The target was a response regulatory domain-containing protein.

Target sequence: MPTASILVLEDEDLIRDLLTTVLEDAGFKVTAFQTADQGCDFLETHPGEVNMVVSDIRMPGKMDGYDLSMLAAERWPALPILLTSGFSGRDLVLGPNVEFLPKPWTSERLLNKVNKSLHIH

Starting nanobody sequence (numbered sequentially, not by an antibody scheme): QWQLVESGGGLVQAGGSLRLSCTASGFTISDYGTGWYRQTAGNEREWVAFIFTSGSTNYADSVKGRFTISRDNAKNTVYLQMNSLKPEDTAVYYCATYRRVGGEHLQYWGQGTPVTVSS

Computed backbone of the complex, before any changes:
């Protein structure tokens, strides 16, 4: 019943807009930033308001999406995180509650991962 | 040259226990987070347990209450104590750590130690 809130972290404007559109069309509330640093600040100042993070790995700033995923796994252990990247994640060491979605992705694959992480349908 | 070596795997009956070891060389294991993962043939590696640099731990739902991850800094080793083993726990178990060097994320995996739980 409550609208799930997804935090999107993606430095490329077109990809960030696409992620936002696909997720909003599916009924989610989206907050989006260009950097993992901004995402981390939002999580710290809005406790309990974010239900999931979808983040690219490589982004400019002090931390990238991978760094955020490891910090969040300890700081917010119930917060699911979906990392996206243009290279294979087969050998990535993923923390608790972290999933991987390789680029390119379809809306269907993205939404399947998101719904699974949020335990929807 | 960073290396992780797993040991302690083997054959055990359901309900039994095993302790896996992950010994690091070339670096101090407590400076990094370390995870245990497992893999069955034809499937992706599945996260099992994680110990953070702080000493905080977290576990997959399927092993909570049965498995315990711990670290012995004097031995440069991370352990996975596996109790109340089930046939579904049969897999090759890997330990892994990561570090960031010059903007790159480097992943370090051990060779794996096989665990077979017979019914």
């Amino acid at each position: 019943m409550p609208t799930a809130s997804i935090l999107v972290l993606e430095d490329e404007d077109l990809i960030r807009d696409l992620l936002t559109t696909v997720l909003e069309d599916a009924g989610f509330k989206v907050t989006a930033f260009q950097t993992a640093d901004q995402g981390c600040d939002f999580l710290e100042t809005h406790p309990g308001e974010v239900n999931m993070v979808v983040s690219d790995i490589r982004m400019p700033g002090k931390m990238d999406g991978y760094d955020l995923s490891m910090l969040a796994a300890e700081r917010w252990p119930a917060l699911p995180i979906l990392l996206t990247s243009g290279f294979s994640g087969r050998d990535l060491v993923l923390g608790p509650n972290v999933e991987f979605l390789p680029k390119p992705w379809t809306s269907e694959r993205l939404l399947n991962k998101v719904n699974k992480s949020l335990h929807i349908h | 040259q960073w290396q992780l070596v797993e040991s302690g795997g083997g054959l055990v009956q359901a309900g039994g226990s095993l302790r896996l070891s992950c010994t690091a060389s070339g670096f101090t294991i407590s400076d990094y987070g370390t995870g245990w993962y497992r893999q069955t043939a034809g499937n992706e590696r599945e996260w099992v347990a994680f110990i953070f640099t702080s000493g905080s731990t977290n576990y997959a739902d399927s092993v909570k209450g049965r498995f315990t991850i711990s670290r012995d800094n004097a031995k440069n080793t991370v352990y996975l104590q596996m109790n109340s083993l089930k046939p579904e726990d049969t897999a090759v178990y890997y330990c892994a750590t990561y570090r960031r060097v010059g903007g790159e994320h480097l992943q370090y995996w051990g060779q794996g130690t096989p665990v077979t739980v017979s019914s």

All structures and effects on binding described here were computed rather than measured.

In the first design, binder Ser56 to Tyr in CDR2 was predicted to reduce affinity sharply compared with the starting nanobody. The serine had only grazed target Glu74, and with tyrosine the complex could not be modelled reliably. A bulky ring may not have fitted at this edge of the site. The starting nanobody remained the incumbent, the best design so far and the basis for the next replacement.

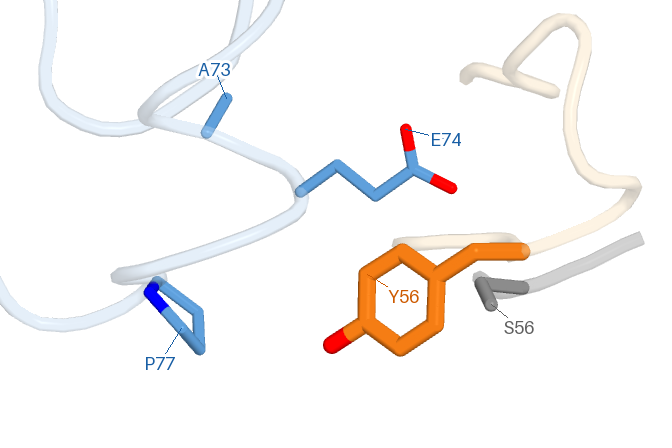
Binder Ser56 to Tyr, with the old side chain in gray, the new one in orange, and target Ala73, Glu74 and Pro77 in blue. Only one of the repeated predictions is pictured each time, with dashes for its possible hydrogen bonds; the discussion ignores those that don't recur across predictions.

Relative to the incumbent, binder Tyr98 to Ala in CDR3 made the predicted interaction stronger. Tyrosine had rested against target Tyr66 and Met70, whereas alanine touched only Tyr66. Binder Phe50 gained contact with target Gly95, and binder Gln107 lost its hydrogen bond to target Tyr66. Removing the ring perhaps let the surfaces settle together more comfortably. Ala98 was carried forward.

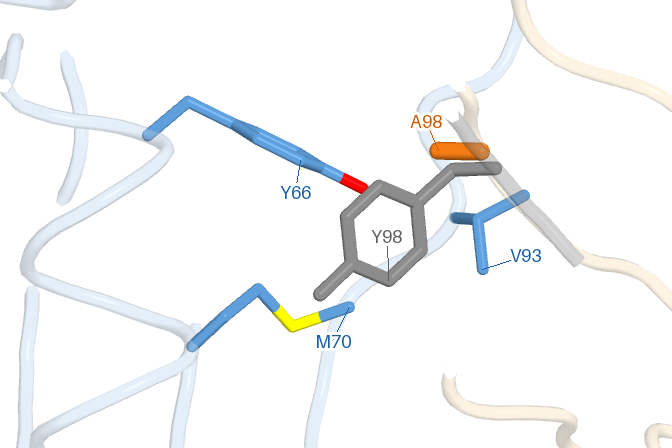
Binder Tyr98 to Ala, with target Tyr66, Met70 and Val93.

As far as predicted binding went, binder Tyr108 to Leu in CDR3 was detrimental, and it was discarded. Both side chains merely brushed target Val93, so the contacts did not explain the loss.

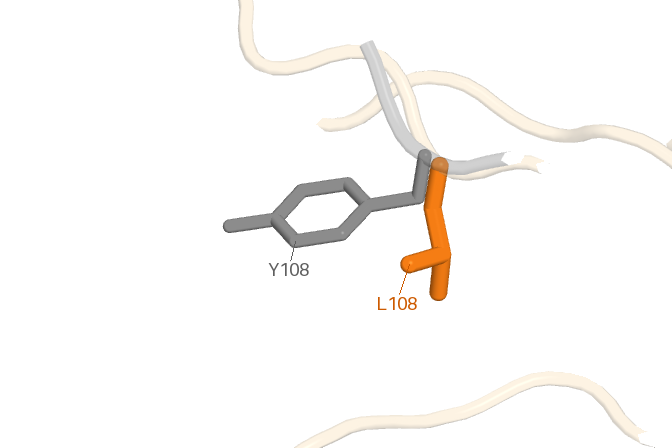
Binder Tyr108 to Leu, with no target residue near enough to be drawn.

Computed binding strength for the binder Glu104 to Asp variant seemed level with the incumbent. Either acid at this CDR3 position formed a salt bridge with target Arg58, suggesting that the pairing could accommodate a shorter side chain. Glu104 was retained.

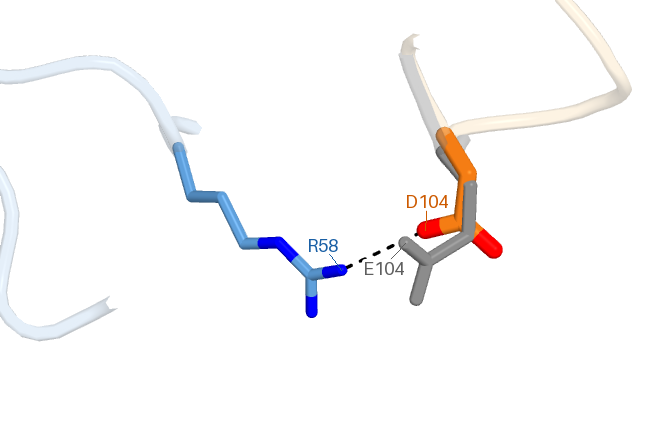
Binder Glu104 to Asp, beside target Arg58.

The modelled interaction between the target and the binder Gln107 to Ile variant suffered severely. In CDR3, glutamine had lain against target Leu92 and Val93 and hydrogen-bonded to the Val93 backbone. Isoleucine touched both residues and target Asp91 but could not form that bond. Binder Arg100 gained contact with target Asp64, while binder Phe50 and Phe52 came away from target Pro96, and Phe50 also from target Gly95. The branched side chain may have unsettled the fit along this target loop. The incumbent stood.

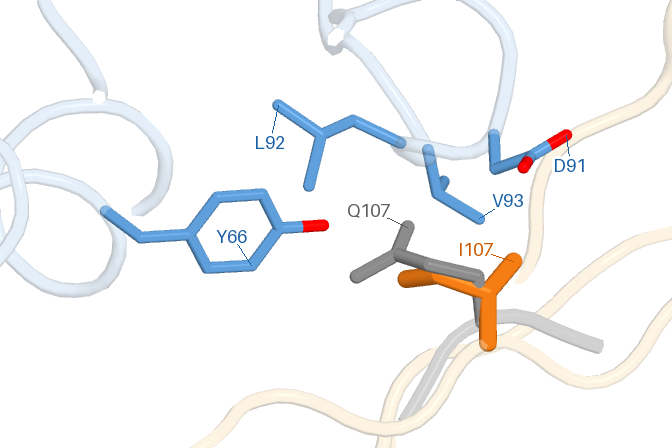
Binder Gln107 to Ile, with target Tyr66, Asp91, Leu92 and Val93.

Binder Ser54 to His in CDR2 was predicted to reduce affinity greatly compared with the incumbent. Serine had donated a hydrogen bond to Glu74 on a target helix. The histidine variant yielded no dependable arrangement of the two proteins, possibly because the ring was too large for the space the hydroxyl had occupied. Ser54 was kept.

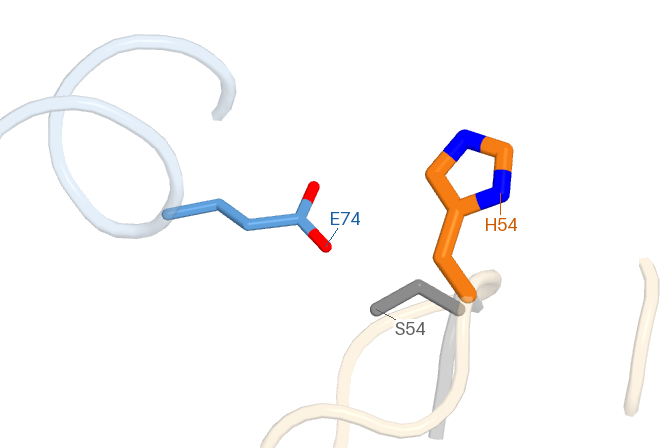
Binder Ser54 to His, beside target Glu74.

Relative to the incumbent, binder Gln107 to Phe strengthened the computed interaction. Phenylalanine gave up the hydrogen bond to the target Val93 backbone, but it preserved contact with target Leu92 and Val93 and also reached target Tyr66 and Asp91. Binder Phe50 lost its contact with target Gly95. An aromatic ring spanning the target's helix and loop apparently more than repaid these losses. This design, carrying Ala98 and Phe107, became the incumbent.

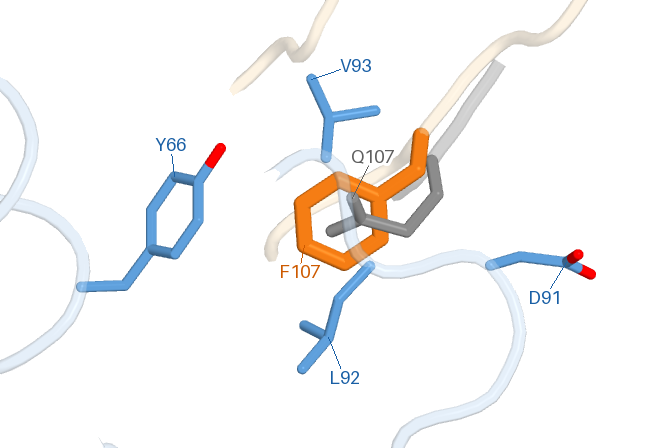
Binder Gln107 to Phe, with target Tyr66, Asp91, Leu92 and Val93.

For predicted binding, binder Glu104 to Tyr was neutral. The salt bridge with target Arg58 gave way to packing against the same residue. Aromatic rings often associate favorably with arginine, which may have compensated for the missing charge. The incumbent was unchanged.

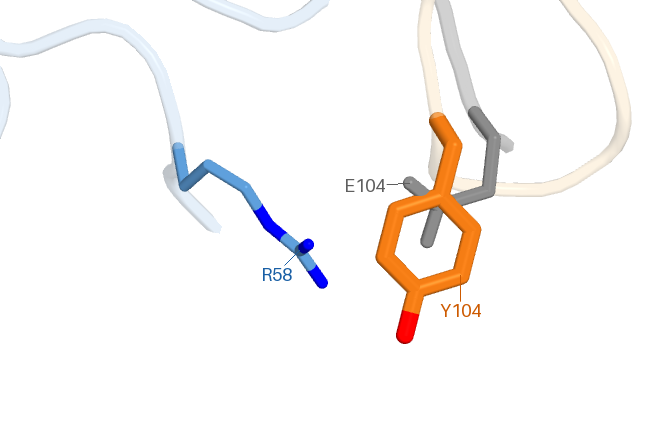
Binder Glu104 to Tyr, beside target Arg58.

Modelled binding strength for the binder Ser54 to Asn variant seemed lower than for the incumbent. Asparagine still hydrogen-bonded to target Glu74, but binder Ser56 lost the bond it made to that glutamate in the incumbent, and binder Trp109 lost its packing against target Asp91. Together with the histidine result, this suggested that small size mattered here as well as hydrogen bonding. The replacement was dropped.

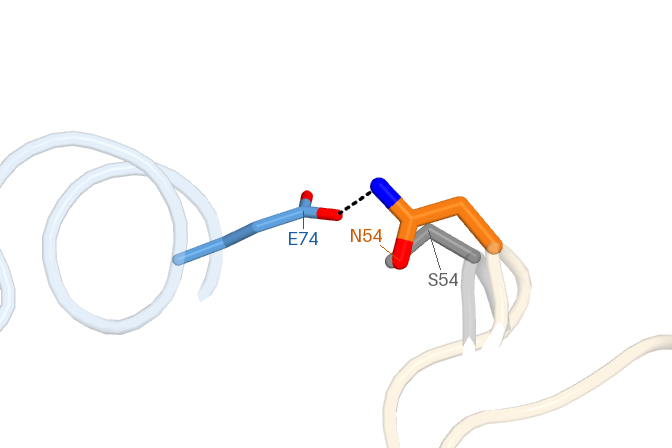
Binder Ser54 to Asn, beside target Glu74.

The predicted interaction of the binder Phe107 to Val variant with the target suffered heavily. Valine still met target Asp91, Leu92 and Val93 but fell short of target Tyr66. Target Val93 gained contact with binder Ala98 while losing binder Ala96 and Trp109, and the salt bridge between binder Arg45 and target Asp91 disappeared. Hydrophobic character alone appeared insufficient, and Phe107 stayed.

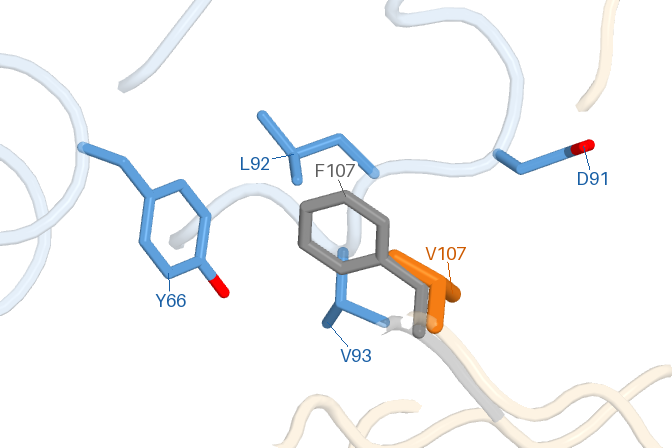
Binder Phe107 to Val, with target Tyr66, Asp91, Leu92 and Val93.

Binder Asp31 to Thr in CDR1, compared with the incumbent, was predicted to enhance affinity. Neither residue made lasting contact with the target. However, the neighboring binder Tyr32 now lay against target Tyr66 and Met70 and hydrogen-bonded to target Asp67, although binder Arg45 lost its salt bridge with target Asp91. The benefit was probably indirect, arising from a repositioned CDR1 or from less negative charge facing an acidic stretch of the target. Thr31 joined Ala98 and Phe107 in the incumbent.

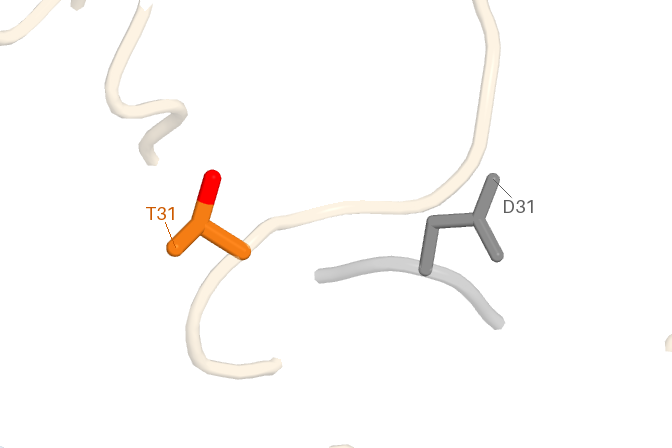
Binder Asp31 to Thr, with the old binder laid onto the new pose and no target residue near enough to be drawn.

Relative to the incumbent, binder Phe107 to Ala made the modelled interaction far weaker. The ring had contacted target Tyr66, Leu92 and Val93, whereas alanine touched only target Asp91. Binder Tyr32 also lost its hold on target Tyr66, Asp67 and Met70, suggesting that the effect of removing the ring spread to CDR1. The design was set aside.

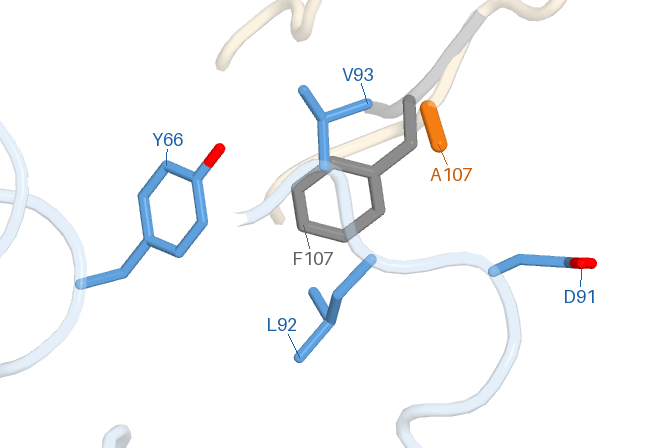
Binder Phe107 to Ala, with target Tyr66, Asp91, Leu92 and Val93.

In terms of computed binding, reverting binder Phe107 to Gln was highly detrimental. Glutamine kept contact with target Leu92 and Val93 and restored the hydrogen bond to the Val93 backbone, and binder Arg100 gained a salt bridge with target Asp64. Yet position 107 no longer touched target Tyr66, and binder Tyr32 again disengaged. The added polar contacts seemed a poor exchange for aromatic packing, and Phe107 was retained.

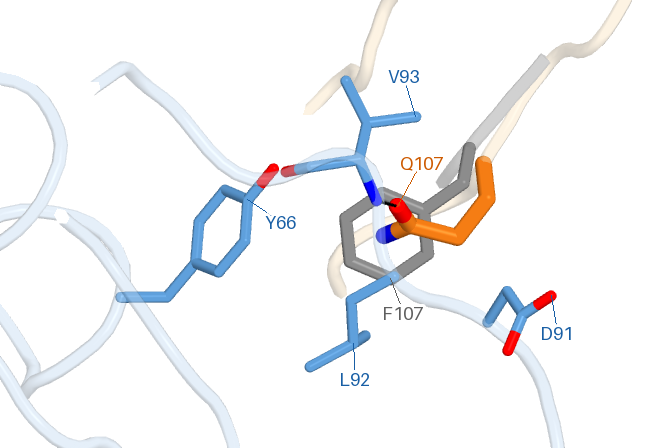
Binder Phe107 to Gln, with target Tyr66, Asp91, Leu92 and Val93.

Predicted binding strength for the binder Phe52 to Lys variant seemed far below that of the incumbent. This CDR2 ring had covered target Ala73, Glu74 and Pro96, and with lysine no credible binding geometry emerged. Although lysine could in principle pair with the glutamate, a flexible, charged chain was probably no substitute for a flat, nonpolar face. The incumbent stood.

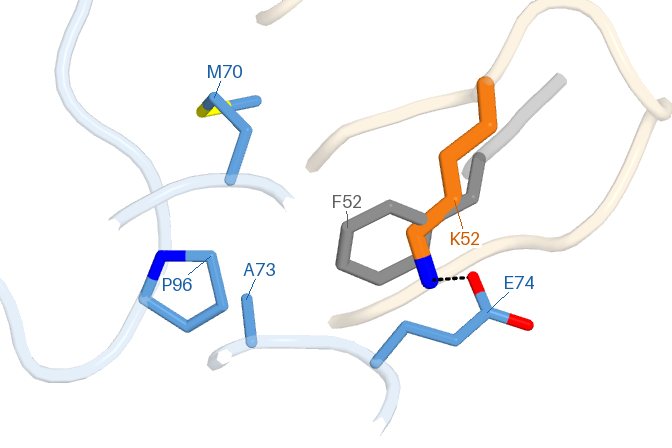
Binder Phe52 to Lys, with target Met70, Ala73, Glu74 and Pro96.

The computed interaction between the target and the binder Tyr32 to Trp variant was essentially unaffected. Tryptophan rested on target Asp67 and Met70, without tyrosine's hydrogen bond to Asp67 or its contact with target Tyr66. Binder Arg100 also lost a hydrogen bond to the backbone of target Lys62. The broader ring may have offset these losses. Tyr32 was kept.

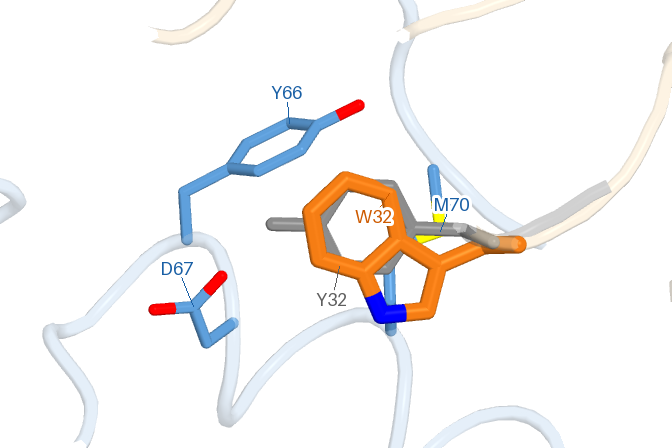
Binder Tyr32 to Trp, with target Tyr66, Asp67 and Met70.

Binder Phe52 to Asn was predicted to reduce affinity steeply compared with the incumbent. Without the ring against target Ala73, Glu74 and Pro96, the placement of the nanobody was again uncertain. That a neutral polar residue fared much like a charged one pointed to lost nonpolar packing as the likely shared cause. Phe52 remained.

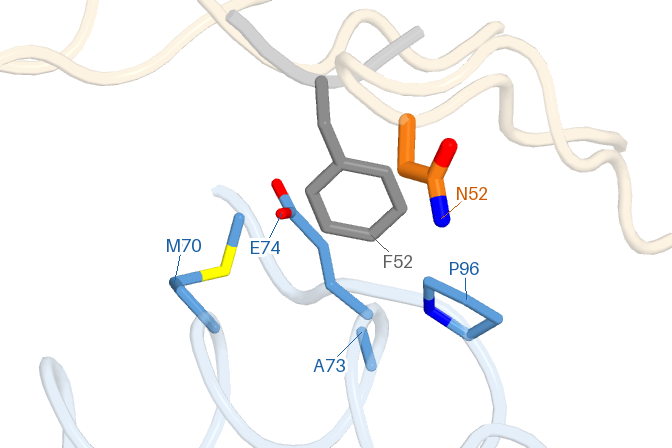
Binder Phe52 to Asn, with target Met70, Ala73, Glu74 and Pro96.

Relative to the incumbent, binder Glu104 to Arg weakened the predicted interaction. The salt bridge with target Arg58 vanished, the new arginine found no stable partner, and binder Tyr32 lost its target contacts. Because aspartate and tyrosine had been tolerated, repulsion from target Arg58 was a likelier explanation than a strict need for an acid. The replacement was not adopted.

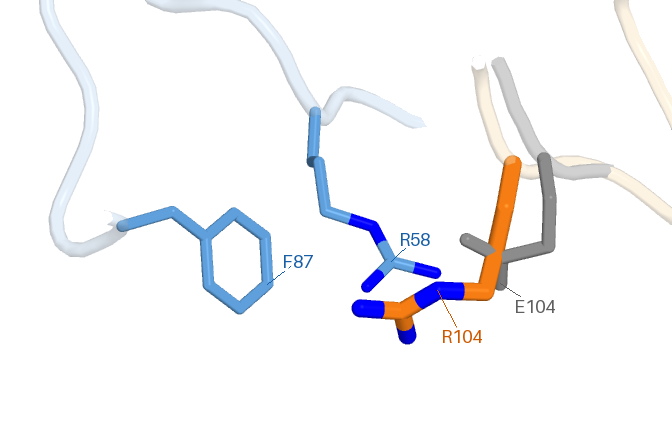
Binder Glu104 to Arg, with target Arg58 and Phe87.

As far as modelled binding went, binder Phe107 to Leu was strongly detrimental. Phenylalanine had spanned target Tyr66, Leu92 and Val93, whereas the leucine complex was too uncertain for contacts to be assigned. Even a large aliphatic side chain apparently lacked the reach or flat shape of the ring. Phe107 was kept.

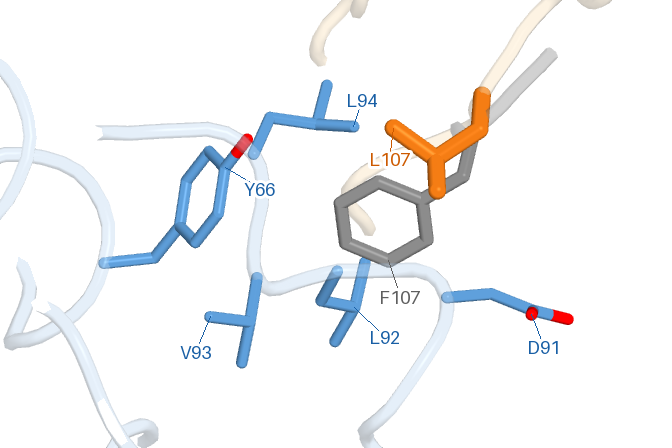
Binder Phe107 to Leu, with target Tyr66, Asp91, Leu92, Val93 and Leu94.

Computed binding strength for the binder Arg100 to Glu variant seemed lower than for the incumbent. This CDR3 arginine had lain against target Asp67, formed a salt bridge with it and hydrogen-bonded to the backbone of target Lys62. Glutamate instead put a negative charge beside Asp67, which was probably repulsive. Binder Tyr32 lost its contacts as well, although binder Arg45 regained its salt bridge with target Asp91. Arg100 was retained.

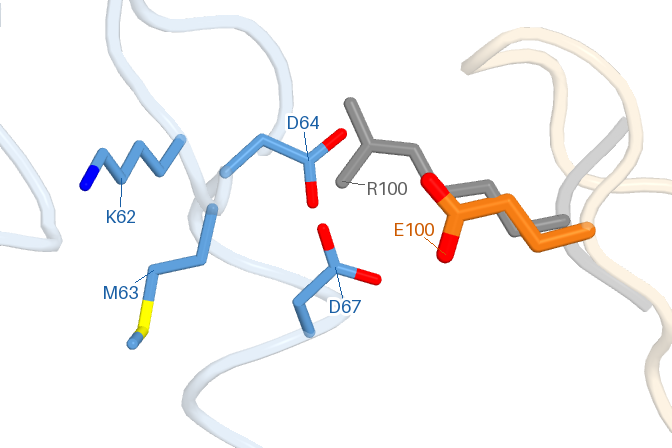
Binder Arg100 to Glu, with target Lys62, Met63, Asp64 and Asp67.

The best design overall combined binder Asp31 to Thr, Tyr98 to Ala and Gln107 to Phe. It was predicted to bind far more strongly than the starting nanobody, and its interface was modelled with confidence.

Final sequence: QWQLVESGGGLVQAGGSLRLSCTASGFTISTYGTGWYRQTAGNEREWVAFIFTSGSTNYADSVKGRFTISRDNAKNTVYLQMNSLKPEDTAVYYCATARRVGGEHLFYWGQGTPVTVSS

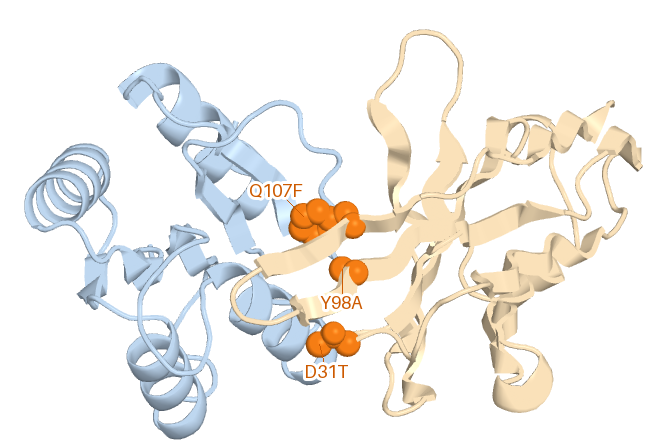
The final complex, with the target in pale blue, the binder in pale orange, and the replaced side chains Thr31, Ala98 and Phe107 as orange spheres.

Taken together, the predictions favored aromatic rings that bridged the target's helical face and the adjacent loop: binder Phe107 against target Tyr66, Leu92 and Val93, and binder Phe52 against target Ala73, Glu74 and Pro96. They favored small residues nearby, with alanine over tyrosine at binder position 98 and serines at binder positions 54 and 56 bonding to target Glu74. In CDR1, threonine was preferred to aspartate at position 31, and either tyrosine or tryptophan at position 32 could cover target Met70. Binder Arg100 suited target Asp67, while glutamate, aspartate or tyrosine at binder position 104 suited target Arg58. Binder Tyr37, Trp47, Phe50, Asn58, Ala96 and Trp109 lined the target loop from Asp91 to Pro96, and binder His105 met target Asp64 and Tyr66, but these positions were never varied.

On the binder, the predictions disfavored aliphatic residues or glutamine at 107, polar or charged residues at 52, added bulk at 54 or 56, and leucine at 108, along with any replacement that set a like charge opposite target Arg58 or Asp67.